The target was a DUF6922 domain-containing protein from the Microgenomates group.

Target sequence: MAKLPSFLKRYFWDVKFSNLDSKKRSTYIIERLLELGNINALHWVFKKYPQTTIKQIICQSPALSKKTANFWSLILDIPKNQIRCLQPDFQKIHKAIWPY

Starting antibody Fv, numbered sequentially along each chain: VH: QVQLQESGPGLVAPSQSLSITCTVSGFSLTLFSINWVRQPPGKGLEWLGMITLNGNTYYNSALKSRLSISKDNSKSQVFLKMNSLHTDDTARYYCAREVMYIIRYWGQGTTVTVSS VL: DIVLTQSPASLSASVGETVTITCRASGNVDGDLAWYQQKQGKSPQLLVYYAKHLADGVPSRFSGSGSGTQYSLKINSLQPDDFGSYYCQHSYQTPYTFGGGTKLEIK

Predicted starting complex, target first:
């Protein structure tokens, strides 16, 4: 089990932190930390996961806020037309992808 | 679309000061840090310093007394100044963009020759 | 300041060979280490960041590894385009530093 470092626990209040696997739950962890993480949490994310994986999640995520998606578009040089949640006809999926 | 371009004096006399301008486009200096790196002819890369998105500066320990980095966010320009030039300051000078501790985009560099 | 010592300083190898370049840090850099390739007369190009992740567009025959104070860059199946100089660099703390470089010559 690929455990998360304990300093990240504060960001995962809605699940049992000890059950999070950084490999099996990567999309959920990346989305949460891109939305809420401080500089140390973000440093960990970018060290743990390839930028290609992170960019793909940003482009396809139904869970990121518009503000967060716009920010990471600028930071990672992602064209906004590639980001699903920034399209004019985007409808957020109510079925939880991340029930935790 | 991310671009950095250095502009400097070319030839400078010893004991004079060096001023190089890094002009950036395709991104905002309010979101990224800019690093300065030089390379003497036939030699390796030497980190000179950086200016963070918030304007904080950090310098190479050996050169700190002679270096100054500043920026103008509205003009998309970063400035490197080096005082009391020696002939061994002859090098190609680069600016480069940093985000999340990764330096990925480099300018083409500008050559500065310090000679009488 | 953290000093990065690269080995070897120069290397000559044939197309198709596999080579490894090492970078030893004088103190822990905790994986905040990058590798750059520099062709003659050109700007450095990022190959590897955070010790092990390939930059976009870098062929998979390049790989980075290591932790703590010991890092390496491996180039499988050398191509003629791989000729040039290679540098490691840490961003663990200021001042950042570069290794002394490795000049790779293809026979």
């Amino acid at each position: 089990m690929a455990k998360l470092p304990s300093f990240l626990k504060r960001y995962f209040w809605d699940v049992k932190f000890s059950n999070l696997d950084s490999k099996k739950r990567s999309t959920y962890i990346i989305e949460r930390l891109l939305e809420l993480g401080n500089i140390n949490a973000l440093h960990w994310v970018f060290k743990k996961y390839p930028q290609t994986t992170i960019k793909q999640i940003i482009c396809q995520s139904p869970a990121l806020s518009k503000k967060t998606a716009n920010f990471w578009s600028l930071i990672l040089d992602i064209p906004k037309n590639q980001i699903r949640c920034l399209q004019p006809d985007f409808q957020k999926i109510h079925k939880a992808i991340w029930p935790y | 679309q991310v671009q950095l371009q250095e502009s400097g004096p070319g030839l400078v006399a010893p004991s004079q000061s060096l001023s190089i301008t890094c002009t950036v486009s395709g991104f905002s200096l309010t979101l990224f840090s800019i690093n300065w790196v030089r390379q003497p002819p036939g030699k390796g890369l030497e980190w000179l310093g950086m200016i963070t998105l918030n304007g904080n500066t950090y310098y190479n320990s050996a050169l700190k007394s002679r270096l100054s980095i500043s920026k103008d966010n509205s003009k998309s320009q970063v400035f490197l100044k080096m005082n009391s030039l020696h002939t061994d300051d002859t090098a190609r000078y680069y600016c480069a963009r940093e985000v999340m501790y990764i330096i990925r985009y480099w300018g083409q560099g500008t050559t500065v020759t310090v000679s009488s | 300041d953290i000093v990065l010592t690269q080995s070897p300083a120069s290397l000559s190898a044939s197309v198709g060979e596999t080579v490894t370049i090492t970078c030893r840090a004088s103190g822990n850099v905790d994986g905040d280490l990058a590798w750059y390739q520099q062709k003659q007369g050109k700007s450095p190009q990022l190959l590897v960041y955070y010790a092990k992740h390939l930059a976009d567009g870098v062929p998979s025959r390049f790989s980075g590894s290591g932790s703590g104070t010991q890092y390496s860059l491996k180039i499988n199946s050398l191509q003629p385009d791989d000729f040039g100089s290679y540098y490691c660099q840490h961003s663990y703390q200021t001042p950042y530093t570069f290794g002394g470089g490795t000049k790779l010559e293809i026979k």

All structures and effects on binding came from a predictive model and its assessment of the interface, and none was measured.

Round 1 combined VH V99P, Y101W and Y105L with VL Y49R. VH Tyr101 had rested against target His43, VH Val99 and Tyr105 had grazed target Ile75 and Asp77, respectively, and VL Tyr49 had lain against target Gln51, hydrogen-bonding to its backbone. Predicted affinity decreased sharply, and the starting design remained the reference. The complex could not be modelled reliably, and no single mutation could be blamed.

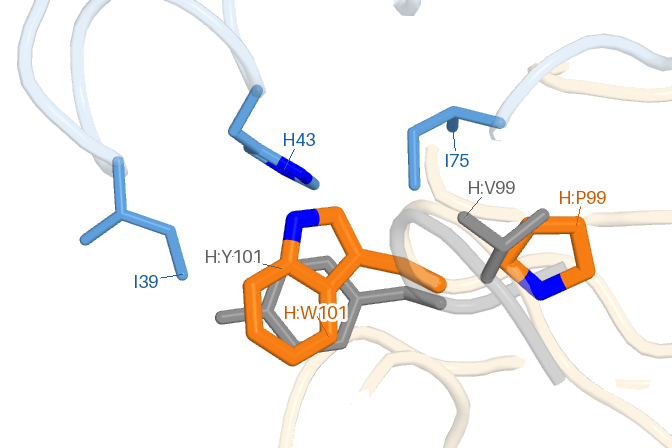
VH Y101W and V99P are shown with target Ile39, His43 and Ile75, with old side chains in gray, new ones in orange and target residues in blue. The close-ups each come from a single predicted structure, whose polar contacts are dashed; the text counts only contacts that most of the models share.

In round 2, VL D32E lengthened an aspartate that formed a hydrogen bond with target His43 and a salt bridge with target Lys47. The modelled interaction became much weaker, with no dependable placement of the antibody. Since the charge was unchanged, the site probably required the shorter reach of aspartate to engage both partners.

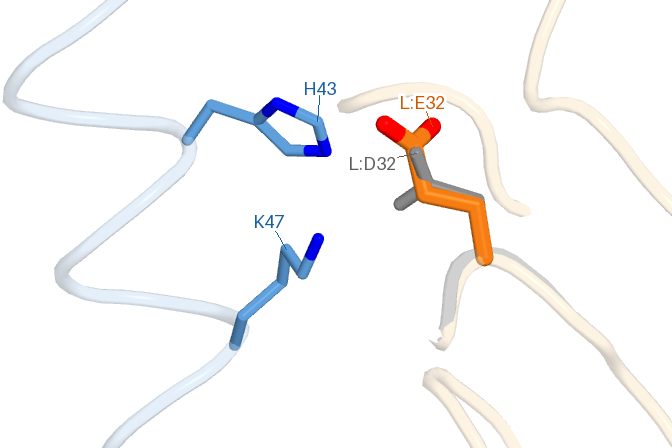
VL D32E is overlaid on the reference pose beside target His43 and Lys47.

Round 3 introduced VH M100I in CDR-H3, where methionine had contacted target Ile39, Leu42, His43 and Phe46. Computed binding went up, and the variant became the reference. VH Ile100 exchanged target Ile39 for Trp72 while keeping the other contacts. Its branched, less flexible side chain may have fitted this largely hydrophobic, helical surface more snugly.

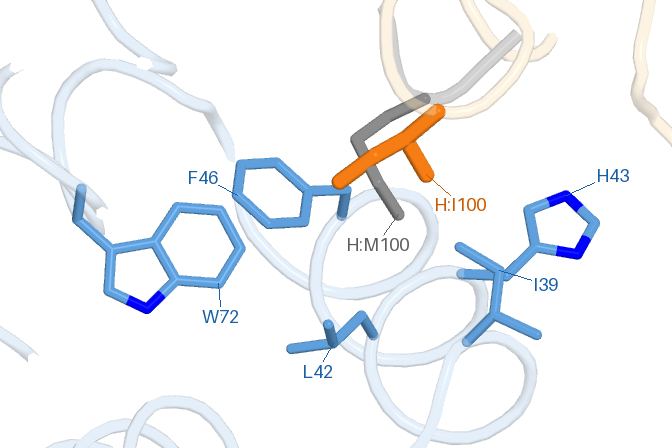
VH M100I is shown among target Ile39, Leu42, His43, Phe46 and Trp72.

Round 4 tested VH R97G, removing the side chain that formed a salt bridge with target Asp77. The variant was far inferior by the score. Glycine made no persistent contact, VH Leu31 moved from target Leu74 and Ile75 to Phe71, and VH Ile100 and Tyr101 picked up target Ile39. This rearrangement suggested that the salt bridge had helped hold VH in register.

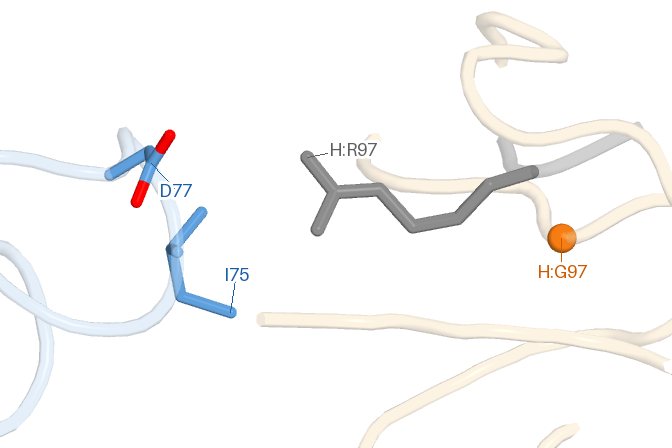
VH R97G is shown with target Ile75 and Asp77.

Round 5 brought together VH S33D and L53K with VL G31D and Y50F. Of the original residues, only VL Tyr50 had consistently touched the target, at His43, Phe46 and Lys47. Predicted affinity increased, and all four mutations were carried forward. VL Phe50 kept the same partners, suggesting that the hydroxyl was dispensable, while the new charged residues made no lasting contacts. The contacts therefore did not explain the gain.

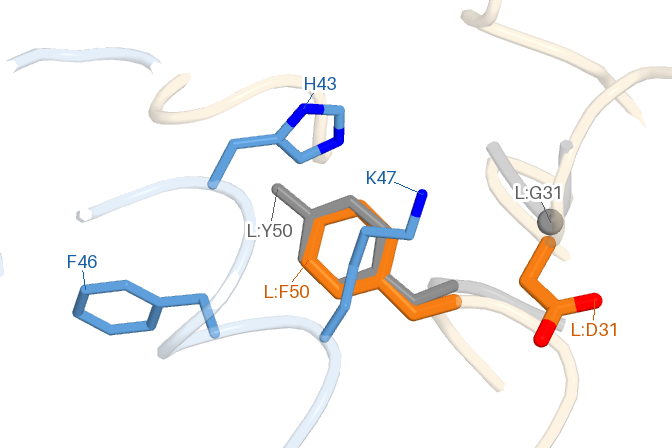
VL Y50F and G31D are shown with target His43, Phe46 and Lys47.

In round 6, VL F50I replaced the ring lying against target His43, Phe46 and Lys47. Computed binding went down steeply, and the binding mode became uncertain. Hydrophobicity alone appeared insufficient here, perhaps because a short, branched side chain could not cover the surface spanned by a flat ring.

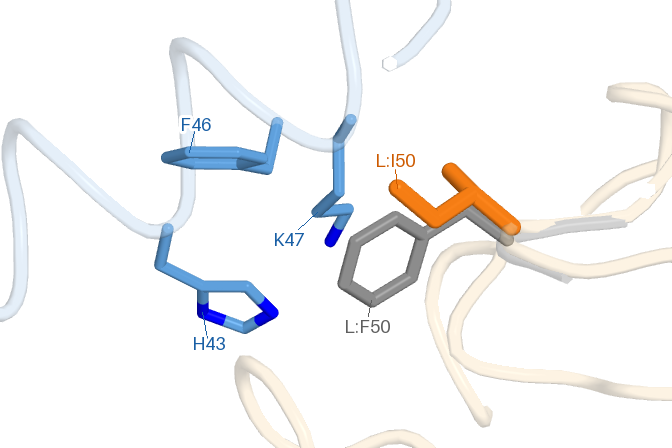
VL F50I is overlaid on the reference pose beside target His43, Phe46 and Lys47.

Round 7 comprised VH R97Q and I100K with VL Y49H and H53I. VH Arg97 had paired with target Asp77, and VH Ile100 had contacted target Phe46 and Trp72. VL Tyr49 and His53 had hydrogen-bonded to the target backbone at Gln51 and Lys47, respectively, with the histidine also touching target Tyr49 and Pro50. Predicted affinity was much lower, and no reliable complex emerged. Losing the salt bridge and placing a charge against hydrophobic residues were both plausible causes.

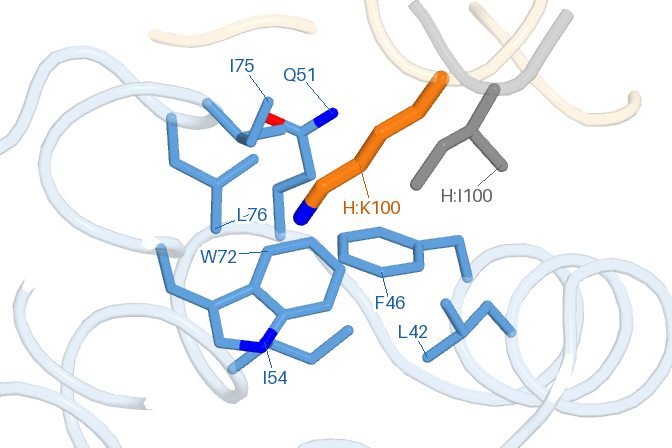
VH I100K is overlaid on the reference pose among target residues including Leu42, Phe46 and Trp72.

Round 8 made VH R97H and Y101E together with VL D30N and D56P. VH Tyr101 had touched target His43, while VH Arg97, VL Asp30 and VL Asp56 had formed salt bridges with target Asp77, Lys47 and Lys55, respectively. The modelled interaction weakened greatly. The antibody could not be placed with confidence, possibly because several complementary charges disappeared at once.

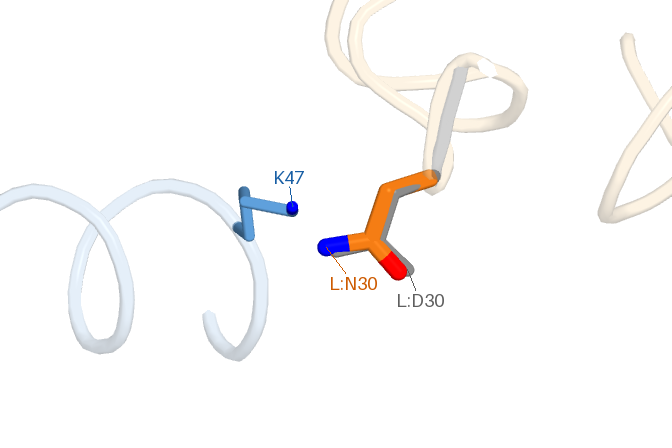
VL D30N is overlaid on the reference pose beside target Lys47.

In round 9, VH L31E, R97L and V99G accompanied VL F50L. The original VH residues had met the target around Leu74, Ile75 and Asp77, and VL Phe50 had covered target His43, Phe46 and Lys47. By the score, this combination was far inferior, and its pose was unresolved. Lost nonpolar contact and the missing salt bridge could each have contributed.

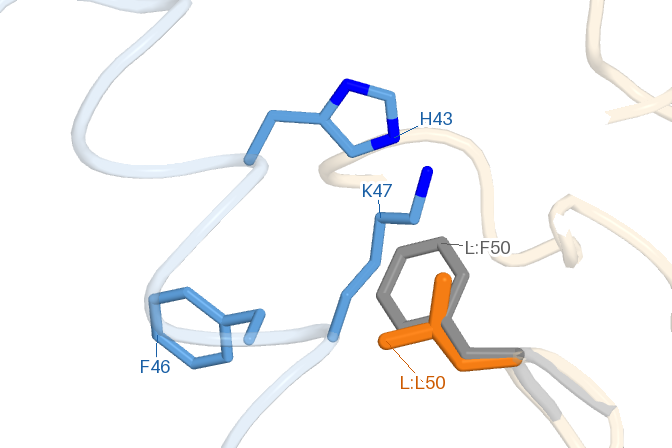
VL F50L is overlaid on the reference pose beside target His43, Phe46 and Lys47.

Round 10 changed only VH, through N54D, Y101R, R104K and Y105H. VH Asn54 had made no regular contact, Tyr101 had leaned on target His43, Arg104 had sat near the like charge of target Lys55, and Tyr105 had brushed target Asp77. Predicted affinity was higher, making this the new reference. VH Arg101 and His105 preserved their predecessors' contacts, whereas VH Asp54 and Lys104 had no steady partner. Reduced repulsion from target Lys55 may have helped, although no mutation was tested alone.

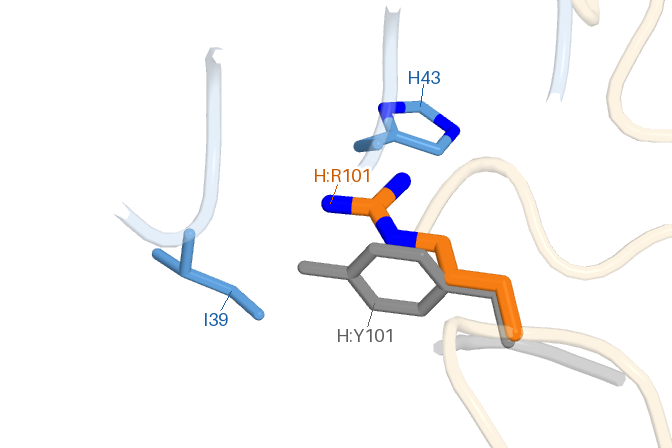
VH Y101R is shown with target Ile39 and His43.

Round 11 joined VH F32Y to VL D31T, Y49S and F50Y. VH Phe32 had contacted target Ile75, VL Asp31 had grazed target Lys47, VL Tyr49 had engaged target Gln51, and VL Phe50 had covered target His43, Phe46 and Lys47. Computed binding went down markedly, leaving no trustworthy pose. Tyrosine had been accommodated at VL position 50 earlier, so the other mutations seemed likelier causes.

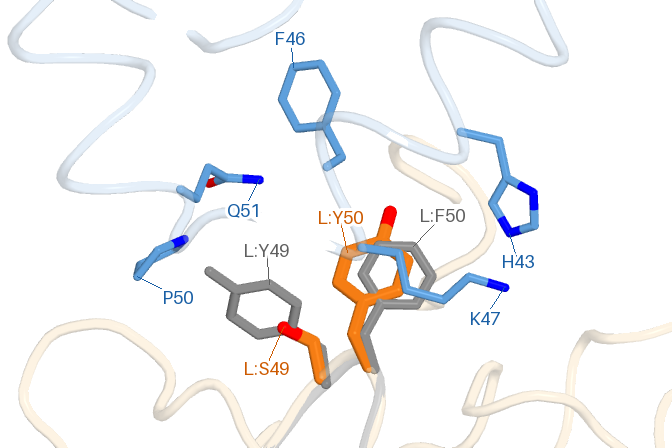
VL F50Y and Y49S are overlaid on the reference pose beside target His43, Phe46, Lys47, Pro50 and Gln51.

In round 12, VH V99F enlarged a residue that only skimmed target Ile75 and Leu76. Predicted affinity decreased. The new ring reached target Trp72 and Ile75, but VH Ile100 lost target Phe46 and Trp72, and VH Leu31 lost target Leu74. The added bulk apparently made its contacts at the expense of other binder residues.

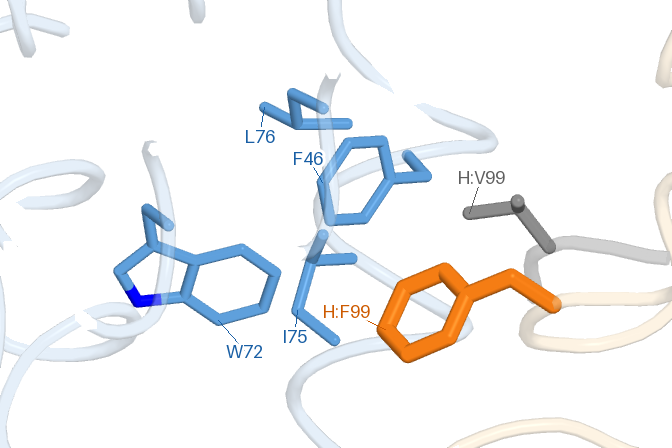
VH V99F is shown with target Phe46, Trp72, Ile75 and Leu76.

Round 13 combined VH L31V and R101F with VL Y49R and F50W. VH Leu31 had touched target Leu74 and Ile75, VH Arg101 had met target His43, and the two VL rings had spanned target His43, Phe46, Lys47 and Gln51. The modelled interaction was much weaker. VH Phe101 added target Ile39, and VL Arg49 hydrogen-bonded to target Gln51. However, VH Val31 lost target Ile75, VL Trp50 lost target His43, and VH Ile100 traded target His43 for Ile75. The altered side-chain sizes may together have disturbed the fit.

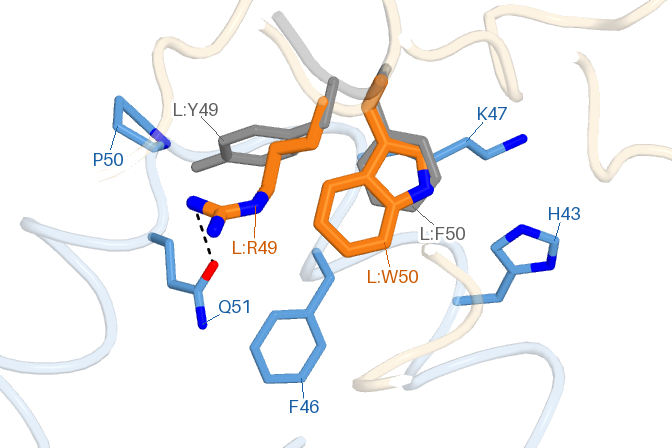
VL F50W and Y49R are shown with target His43, Phe46, Lys47, Pro50 and Gln51.

Round 14 tested VH F32S at a CDR-H1 ring that rested on target Ile75. The variant proved inferior by the score. Serine made no lasting contact, VH Ile100 lost target His43, and VH Lys104 approached the like charge of target Lys55. A new hydrogen bond from VH Arg97 to the backbone of target Ile75 seemingly did not make up for the lost packing.

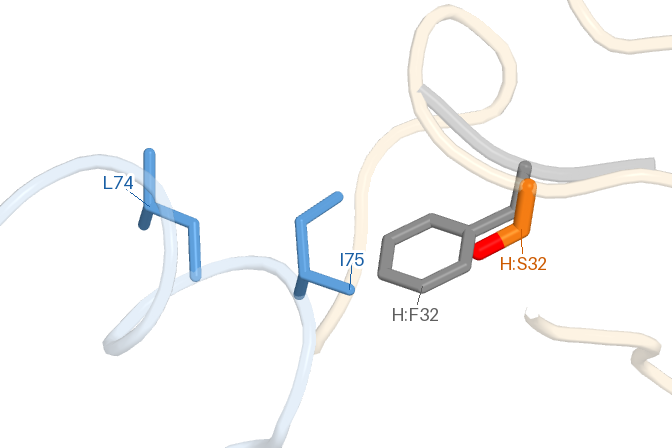
VH F32S is shown with target Leu74 and Ile75.

Round 15 introduced VH L31Q, R97S and I100L with VL D30V. VH Leu31 had contacted target Leu74 and Ile75, and VH Ile100 had sat among target Leu42, His43, Phe46 and Trp72. VH Arg97 and VL Asp30 had paired with target Asp77 and Lys47, respectively. Predicted affinity was far lower, with no well-defined complex. The removal of salt bridges from both chains offered one explanation.

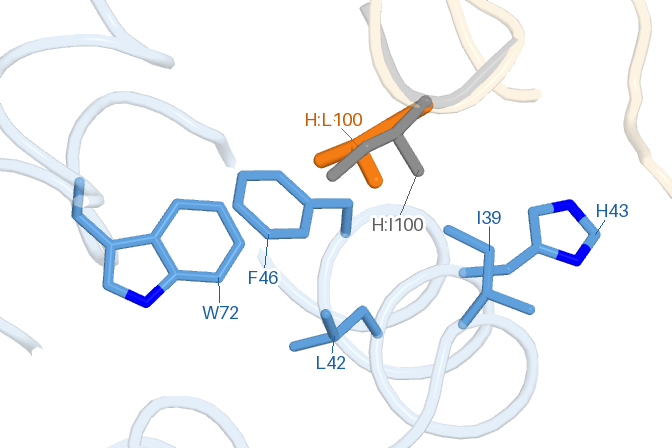
VH I100L is overlaid on the reference pose among target Ile39, Leu42, His43, Phe46 and Trp72.

In round 16, VL F50M put a flexible side chain in place of the ring against target His43, Phe46 and Lys47. Computed binding went down substantially, and the antibody's position was uncertain. Like the isoleucine result, this suggested a need for a flat aromatic face.

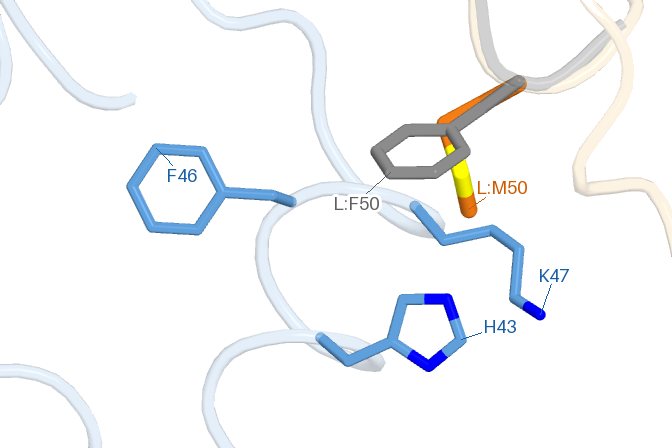
VL F50M is overlaid on the reference pose beside target His43, Phe46 and Lys47.

Round 17 paired VH V99L with VL D31W, Y49Q and H53Y. VH Val99 had lightly touched target Ile75 and Leu76, and VL Asp31 had brushed target Lys47. VL Tyr49 and His53 had hydrogen-bonded to the target backbone at Gln51 and Lys47. A large decrease in predicted affinity followed. Without a reliable pose, crowding and lost hydrogen bonds remained only possible explanations.

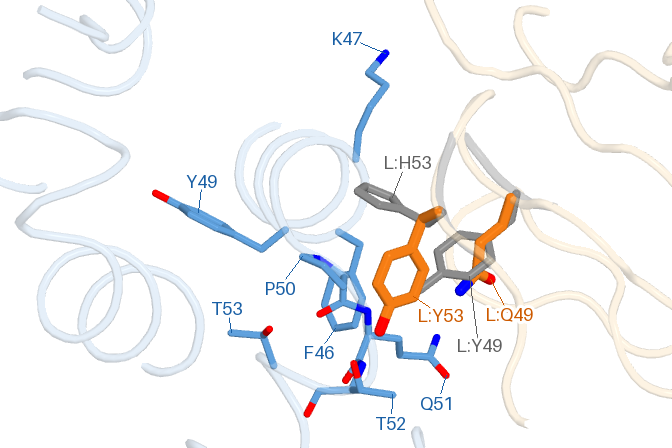
VL H53Y and Y49Q are overlaid on the reference pose near target residues including Lys47, Tyr49, Pro50 and Gln51.

Round 18 combined VH I100L with VL D31I, Y49L and F50L. VH Ile100 had nestled among target Leu42, His43, Phe46 and Trp72, while the VL residues had met target His43, Phe46, Lys47 and Gln51. The modelled interaction became far weaker, and no convincing arrangement was found. This agreed with earlier losses of the ring at VL position 50, although the individual effects could not be separated.

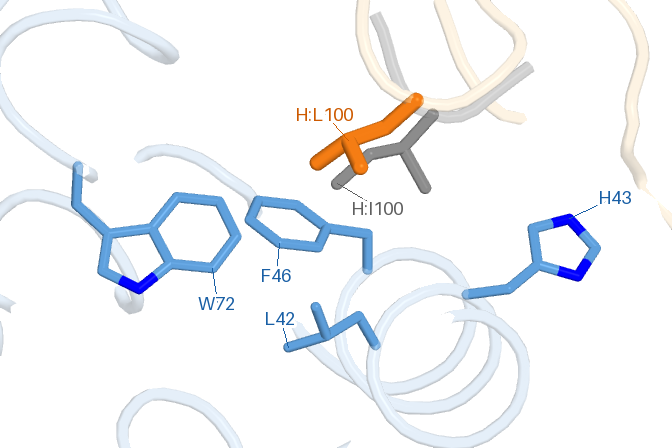
VH I100L is shown with target Leu42, His43, Phe46 and Trp72.

The best design overall was the reference from round 10, carrying VH S33D, L53K, N54D, M100I, Y101R, R104K and Y105H with VL G31D and Y50F. It was far superior to the starting design by the score, and its interface was predicted with confidence.

Final sequence: VH: QVQLQESGPGLVAPSQSLSITCTVSGFSLTLFDINWVRQPPGKGLEWLGMITKDGNTYYNSALKSRLSISKDNSKSQVFLKMNSLHTDDTARYYCAREVIRIIKHWGQGTTVTVSS VL: DIVLTQSPASLSASVGETVTITCRASGNVDDDLAWYQQKQGKSPQLLVYFAKHLADGVPSRFSGSGSGTQYSLKINSLQPDDFGSYYCQHSYQTPYTFGGGTKLEIK

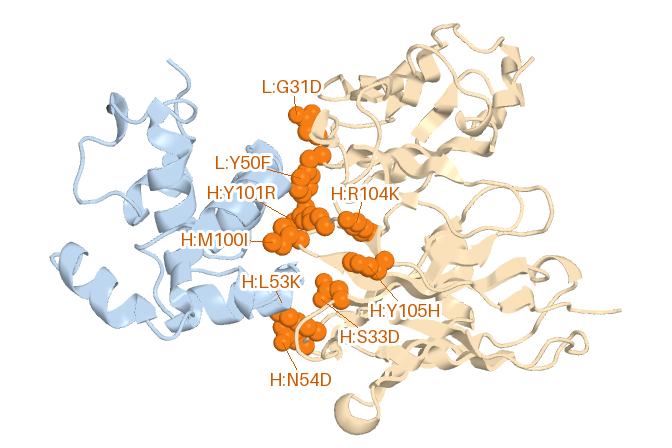
The whole final complex is shown with the target in pale blue, the binder in pale orange and side chains that differ from the start as orange spheres.

Taken together, the predictions favored a closely fitted hydrophobic center bordered by complementary charges. Single mutations supported isoleucine at VH 100 against target Leu42, His43, Phe46 and Trp72, an aromatic ring such as phenylalanine at VL 50 against target His43, Phe46 and Lys47, and phenylalanine at VH 32 against target Ile75. They also supported VH Arg97 opposite target Asp77 and the short VL Asp32 beside target His43 and Lys47.

Evidence for the remaining positions came only from combined mutations. It favored keeping VH Leu31 on target Leu74 and Ile75, VL Asp30 and Asp56 opposite target Lys47 and Lys55, and VL Tyr49 and His53 as hydrogen-bond partners for the target backbone, with either tyrosine or arginine at VH 101 against target His43. The predictions disfavored a bulky ring at VH 99, non-aromatic side chains at VL 50, a longer acid at VL 32, loss of VH Arg97 or Phe32 and, more tentatively, positive charge close to target Lys55.